# A nanobody against a Devosia head-tail adaptor protein

The target was a head-tail adaptor protein from an unclassified Devosia, possibly just one domain of it.

Target sequence: MRAGSLDRTIEITRTTTAPNPEEPWVPGEPTTSTIATVRAQLMQQSTEEFMRTFGESQEIAVAFRIRYRDDVVLTDQIVYAGTTYDLLEIKEIGRRIGLELRAKAVS

Starting nanobody: QVQLQESGGGLVQPGGSLRLSCAASGSTFGLDIMGWYRQAPGKQRELVAAIITSGRTMYADSVKGRFTISRDNAKNTVYLQMNSLKPEDTAVYYCTALRLSDAHFYWGQGTQVTVSS

The site combined a helical face (Thr47, Glu48, Phe50, Met51, Phe54) with a largely hydrophobic patch on the strands (Leu42, Ile60, Val62, Tyr80, Tyr85). Residues are numbered sequentially along each chain, without an antibody scheme. All structures and binding effects came from computation rather than measurement. Each mutant carried one swap in the binder and was compared with the incumbent, the best design up to that point.

## CDR2 at the helical face

R56M replaced an arginine that formed a salt bridge with the target's Glu48 and lay against its Met51. Predicted binding was about level with the starting design, which remained the incumbent. Met56 kept the Met51 contact without the salt bridge. Elsewhere, the binder's Ile52 gained the target's Phe50, while its Asp32 and Leu100 lost their contacts. A long nonpolar side chain could apparently stand in for the charged one.

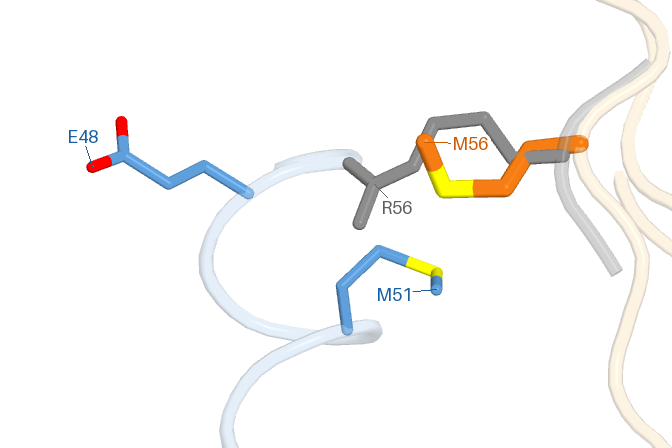
R56M beside the target's Glu48 and Met51, with the old side chain gray, the new one orange and target residues blue. Only one of the repeated predictions is pictured each time, with dashes for its possible hydrogen bonds; some don't hold up in repeat predictions, and the text doesn't count them.

## CDR3 on the strands, CDR1 at Thr47

F105A removed a CDR3 ring that rested on the target's Ile60, Tyr85 and Ala105. The interface was predicted to become weaker, and the swap was dropped. No reliable binding pose emerged. A lone methyl group probably covered too little of this hydrophobic patch.

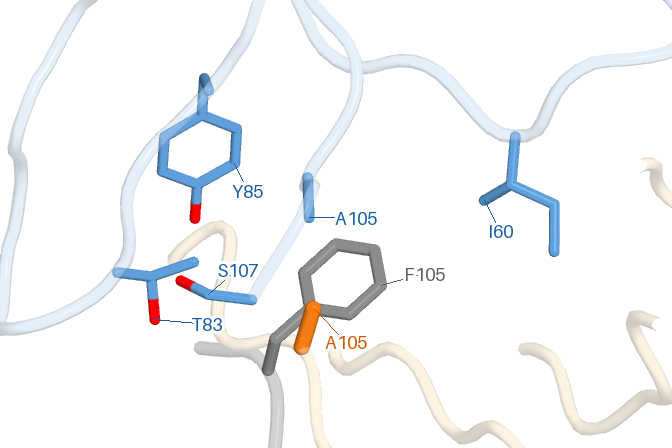
F105A with the target's Ile60, Thr83, Tyr85, Ala105 and Ser107.

F105W enlarged the same ring, again starting from contacts with the target's Ile60, Tyr85 and Ala105. This mutant was expected to bind more loosely and was set aside. Its placement on the target was also uncertain. Together with alanine, it suggested that the position needed some hydrophobic bulk but had little room for an indole.

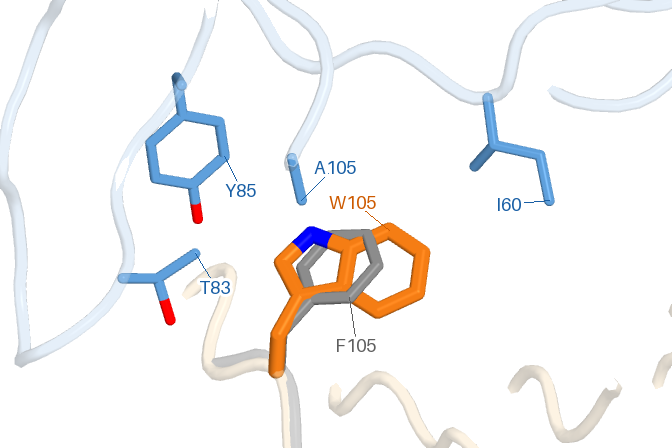
F105W with the target's Ile60, Thr83, Tyr85 and Ala105.

D32G stripped the side chain from a CDR1 aspartate that touched the target's Thr47. Modelled binding afterward was far weaker, so Asp32 stayed. There was no dependable pose to inspect. Losing the contact may have mattered, as may the freedom that glycine gives a loop backbone.

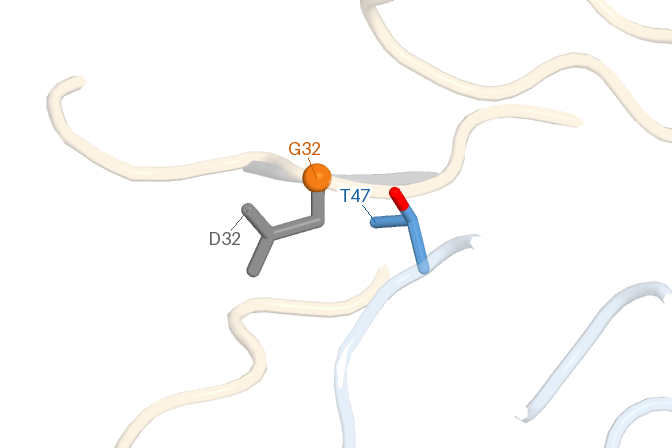
D32G next to the target's Thr47.

## The hydrophobic surface around Phe54 and Ile60

A50L lengthened a CDR2 alanine that only grazed the target's Ile60. The computed verdict was improved binding, and the mutant became the incumbent. The binder's new Leu50 settled against the target's Phe54, plausibly filling space that alanine had left empty. The surroundings shifted too: binder Met58 traded target Phe50 for Gly55, and binder Ser101 gained a backbone hydrogen bond to target Arg8. The binder's Leu47 and Ala103 lost the target's Ile60 and Val62, respectively.

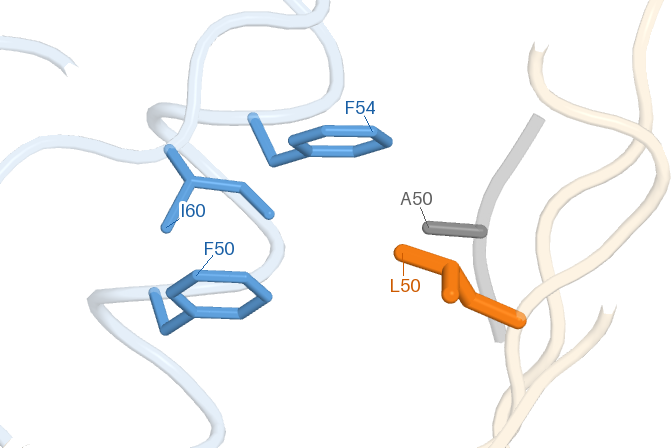
A50L among the target's Phe50, Phe54 and Ile60.

R56S shortened the CDR2 arginine, which in this incumbent was paired with the target's Glu48. Predicted binding fell sharply, and the swap was discarded. The mutant could not be placed with confidence. Since methionine had been tolerated earlier, lost charge alone was an unlikely explanation. Serine probably lacked the length to reach the helical face.

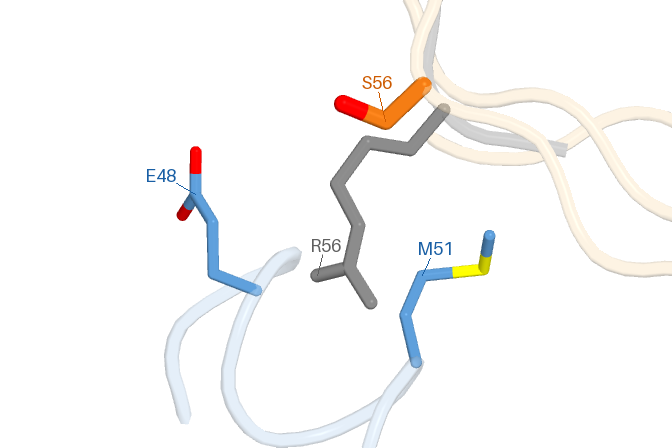
R56S near the target's Glu48 and Met51.

F105L exchanged the CDR3 phenylalanine, now touching the target's Ile60 and Thr83, for a branched aliphatic residue. The modelled interface became stronger, and the swap was carried forward. Leu105 touched only Ile60, so added contacts did not explain the gain. Read alongside alanine and tryptophan, both tried before A50L, the result suggested that a medium-sized hydrophobic side chain fitted best.

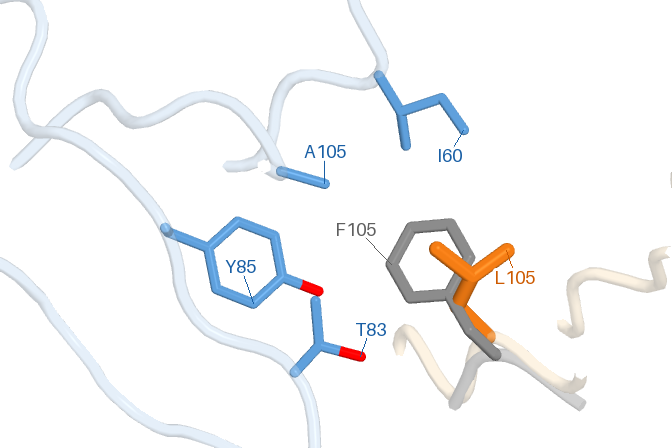
F105L with the target's Ile60, Thr83, Tyr85 and Ala105.

M58F put a ring in place of a CDR2 methionine lying across the target's Met51, Phe54 and Gly55. The resulting nanobody was predicted to bind more tightly and took over as incumbent. Phe58 kept Phe54 and Gly55 and reached Gln58 on the target, though it left Met51 in this model. A rigid, flat ring may have suited a surface where an aromatic residue adjoined a glycine, whose lack of a side chain leaves the backbone accessible.

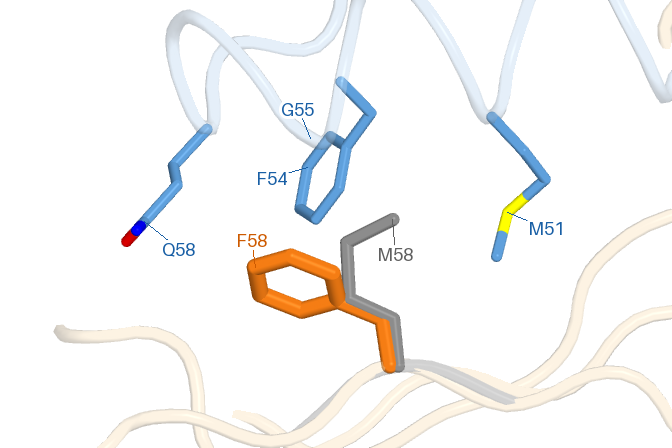
M58F against the target's Met51, Phe54, Gly55 and Gln58.

R56K kept the positive charge of the arginine, whose contact at this stage was with the target's Met51. Computed binding was weaker, and Arg56 was retained. Lys56 formed a salt bridge with the target's Glu48 but no longer lay on Met51. Across methionine, serine and lysine, covering Met51 seemed to count for more than pairing charges.

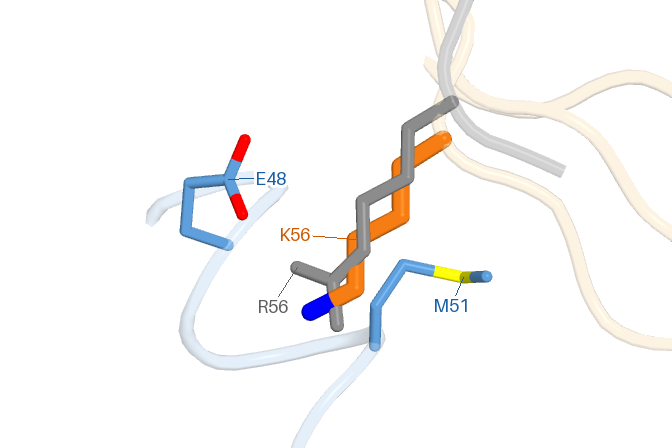
R56K beside the target's Glu48 and Met51.

## CDR3 from Tyr85 to the helical face, and neighboring CDR1

A103H enlarged a CDR3 alanine that touched the target's Leu42 and Tyr80 and made a backbone hydrogen bond to its Tyr85. The prediction was improved binding, making this the new incumbent. His103 nestled against Leu42, Val62 and Tyr85 and hydrogen-bonded to Tyr85. Its compact polar ring probably filled more of the space while offering the tyrosine a bonding partner.

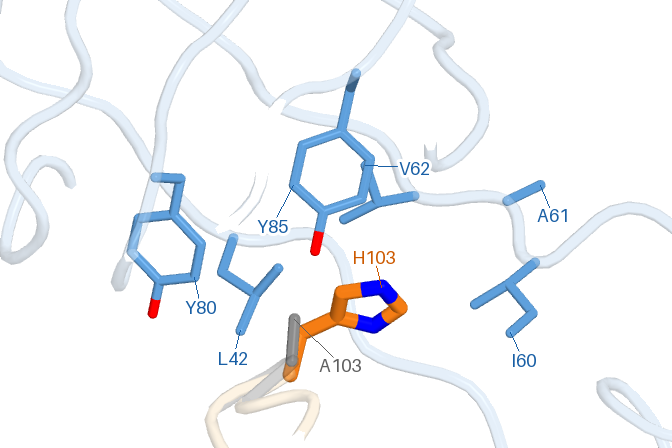
A103H among the target's Leu42, Ile60, Ala61, Val62, Tyr80 and Tyr85.

L100F altered a CDR3 leucine that sat against the target's Gln45, Thr47 and Phe50. Modelled binding dropped far below the incumbent's, and the mutant went no further. No trustworthy pose was found. Although phenylalanine is also hydrophobic, its broad ring may not have fitted the space that held leucine.

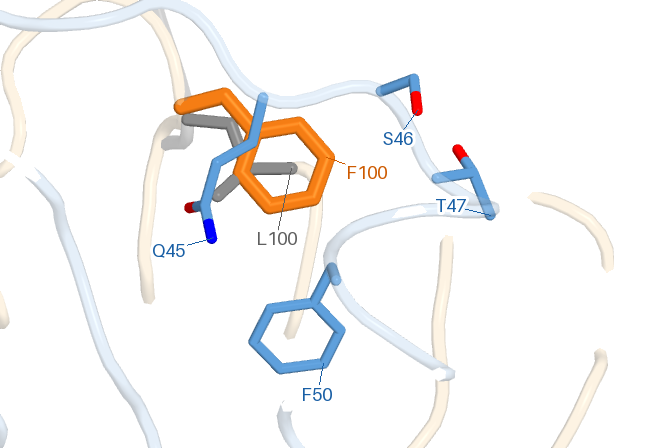
L100F with the target's Gln45, Ser46, Thr47 and Phe50.

D32E added a methylene to the CDR1 aspartate resting on the target's Thr47. The interface was predicted to be neither clearly stronger nor weaker, so the incumbent stood. Glu32 kept the same contact. Set against the glycine result, this suggested that having a side chain here mattered more than its exact length. Whether it needed to be acidic remained untested.

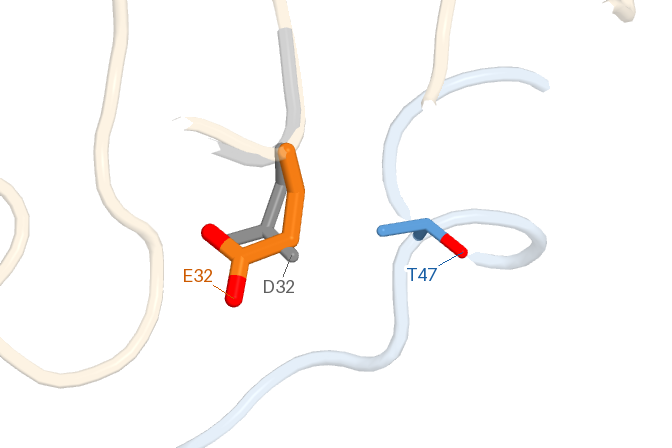
D32E next to the target's Thr47.

## CDR2 around Glu48 and Met51

S54D placed a negative charge on a CDR2 serine that only brushed the target's Glu48. The mutant was expected to bind more tightly, and it replaced the incumbent. Asp54 had no persistent contact with the target, and an acid near Glu48 offered no obvious advantage. However, binder Ile52 gained target Phe50, and binder His104 gained target Tyr80. An indirect effect on loop shape was possible, but the contacts left the cause unresolved.

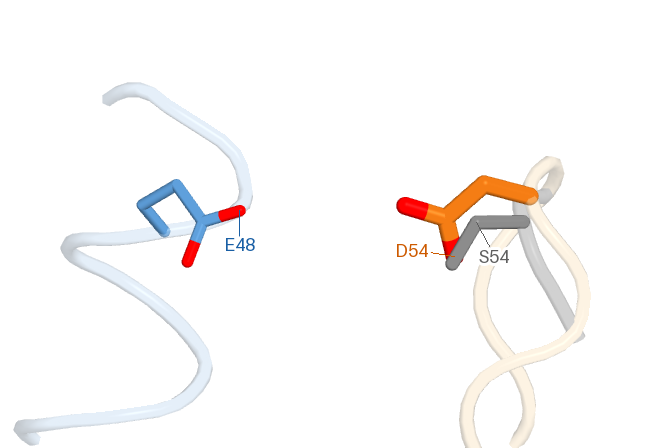
S54D near the target's Glu48.

I52T made a smaller, more polar residue of the CDR2 isoleucine touching the target's Thr47, Phe50 and Met51. Computed binding was about the same, and Ile52 stayed. Thr52 held on to Thr47 and Met51, but both it and the binder's Leu50 lost the target's Phe50. The binder's Arg56 now merely touched target Glu48, without a salt bridge. Threonine's similar branching perhaps preserved enough of the fit.

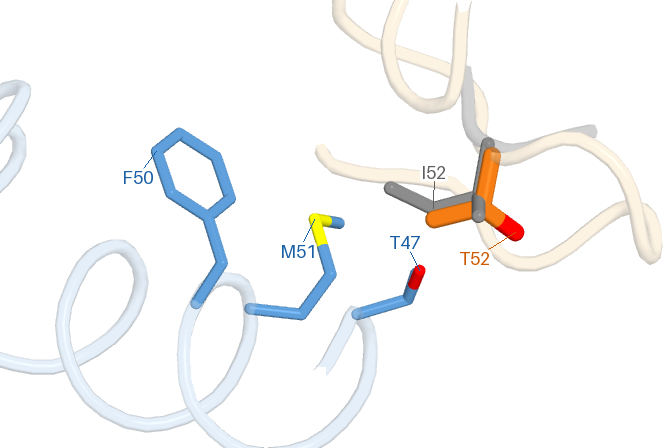
I52T with the target's Thr47, Phe50 and Met51.

## CDR3 near Phe50 and Val62

L100R introduced a long, charged side chain where the CDR3 leucine met the target's Gln45, Thr47 and Phe50. The modelled verdict was greatly reduced binding, and the swap was rejected. Arg100 hydrogen-bonded to Thr47 and the backbone of Gln45 while still touching Thr47 and Phe50. Binder Tyr37 gained target Ile60, but binder Leu98 and His104 lost target Phe50 and Tyr80, respectively. As with phenylalanine, a larger residue seemed to disturb the fit, and the new bonds probably could not repay the cost of partly burying a charge.

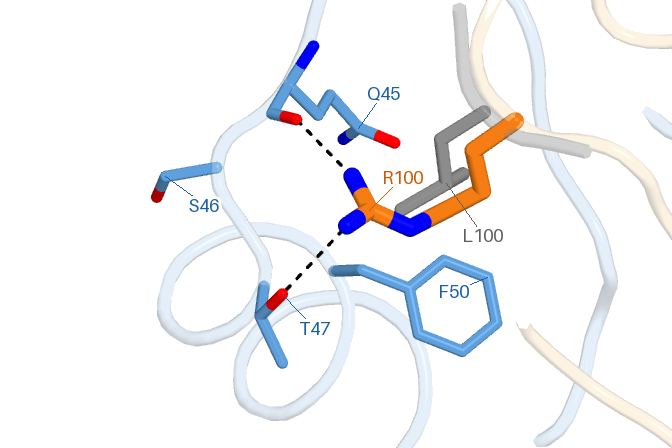
L100R with the target's Gln45, Ser46, Thr47 and Phe50.

H103Y enlarged the CDR3 histidine that lay on the target's Leu42, Val62 and Tyr85 and hydrogen-bonded to the last of these. Predicted binding went down, leaving the incumbent in place. Tyr103 kept those neighbors and added Ile60 and Ala61, but its hydrogen bond went to the Ala61 backbone instead of Tyr85. The wider reach may have brought crowding or cost a better-placed bond. Histidine seemed to strike the balance between alanine and tyrosine.

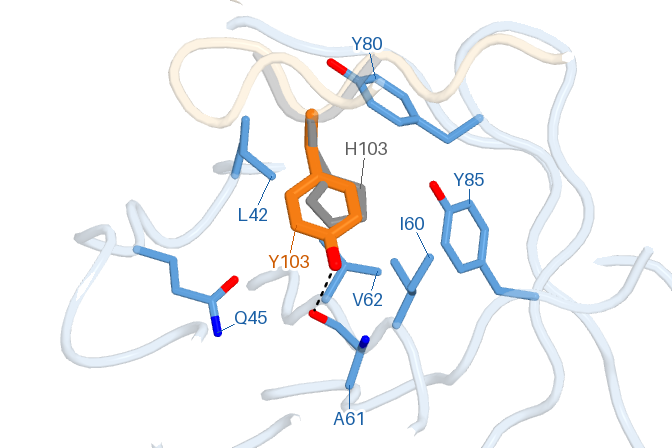
H103Y among the target's Leu42, Gln45, Ile60, Ala61, Val62, Tyr80 and Tyr85.

## What this target wants from a binder

The best design was A50L+S54D+M58F+A103H+F105L. It had a confidently modelled interface and was predicted to bind far better than the starting nanobody.

Final sequence: QVQLQESGGGLVQPGGSLRLSCAASGSTFGLDIMGWYRQAPGKQRELVALIITDGRTFYADSVKGRFTISRDNAKNTVYLQMNSLKPEDTAVYYCTALRLSDHHLYWGQGTQVTVSS

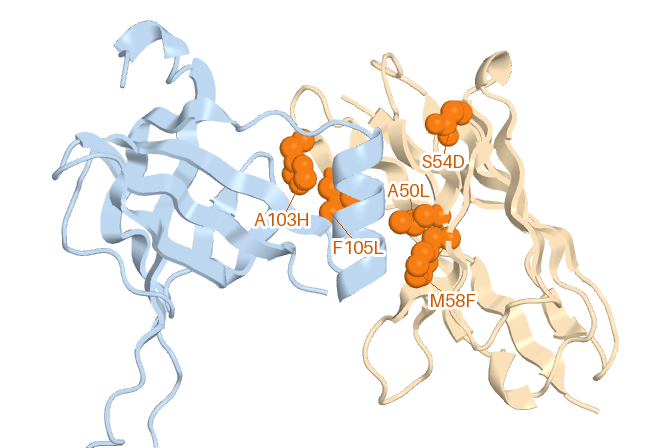
The whole final complex, with the target pale blue, the binder pale orange and side chains that differ from the start as orange spheres.

On the helical face, the predictions favored hydrophobic cover of the target's Phe50, Met51 and Phe54. The binder supplied this with Leu50, aromatic Phe58 and Leu100, supported by Ile33, Leu47, Ile52 and Leu98. Binder position 56 favored a long side chain lying on Met51, either arginine or methionine, and the Glu48 salt bridge appeared dispensable. Position 32 accepted aspartate or glutamate against Thr47, and position 52 tolerated threonine. Aspartate was preferred at binder position 54, for no clear structural reason.

On the strands, the predictions favored moderate size: binder Leu105 on the target's Ile60, and binder His103 against Leu42 and Val62 with a hydrogen bond to Tyr85. The binder's Ser101 and Asp102 added backbone hydrogen bonds to the target's Gln44 and Tyr80.

The predictions argued against cutting contact residues short (D32G, R56S, F105A), enlarging those that already fitted (L100F, H103Y, F105W), and giving up nonpolar packing for charged interactions (R56K, L100R). Side-chain fit was a better guide to computed binding than extra contacts or hydrogen bonds.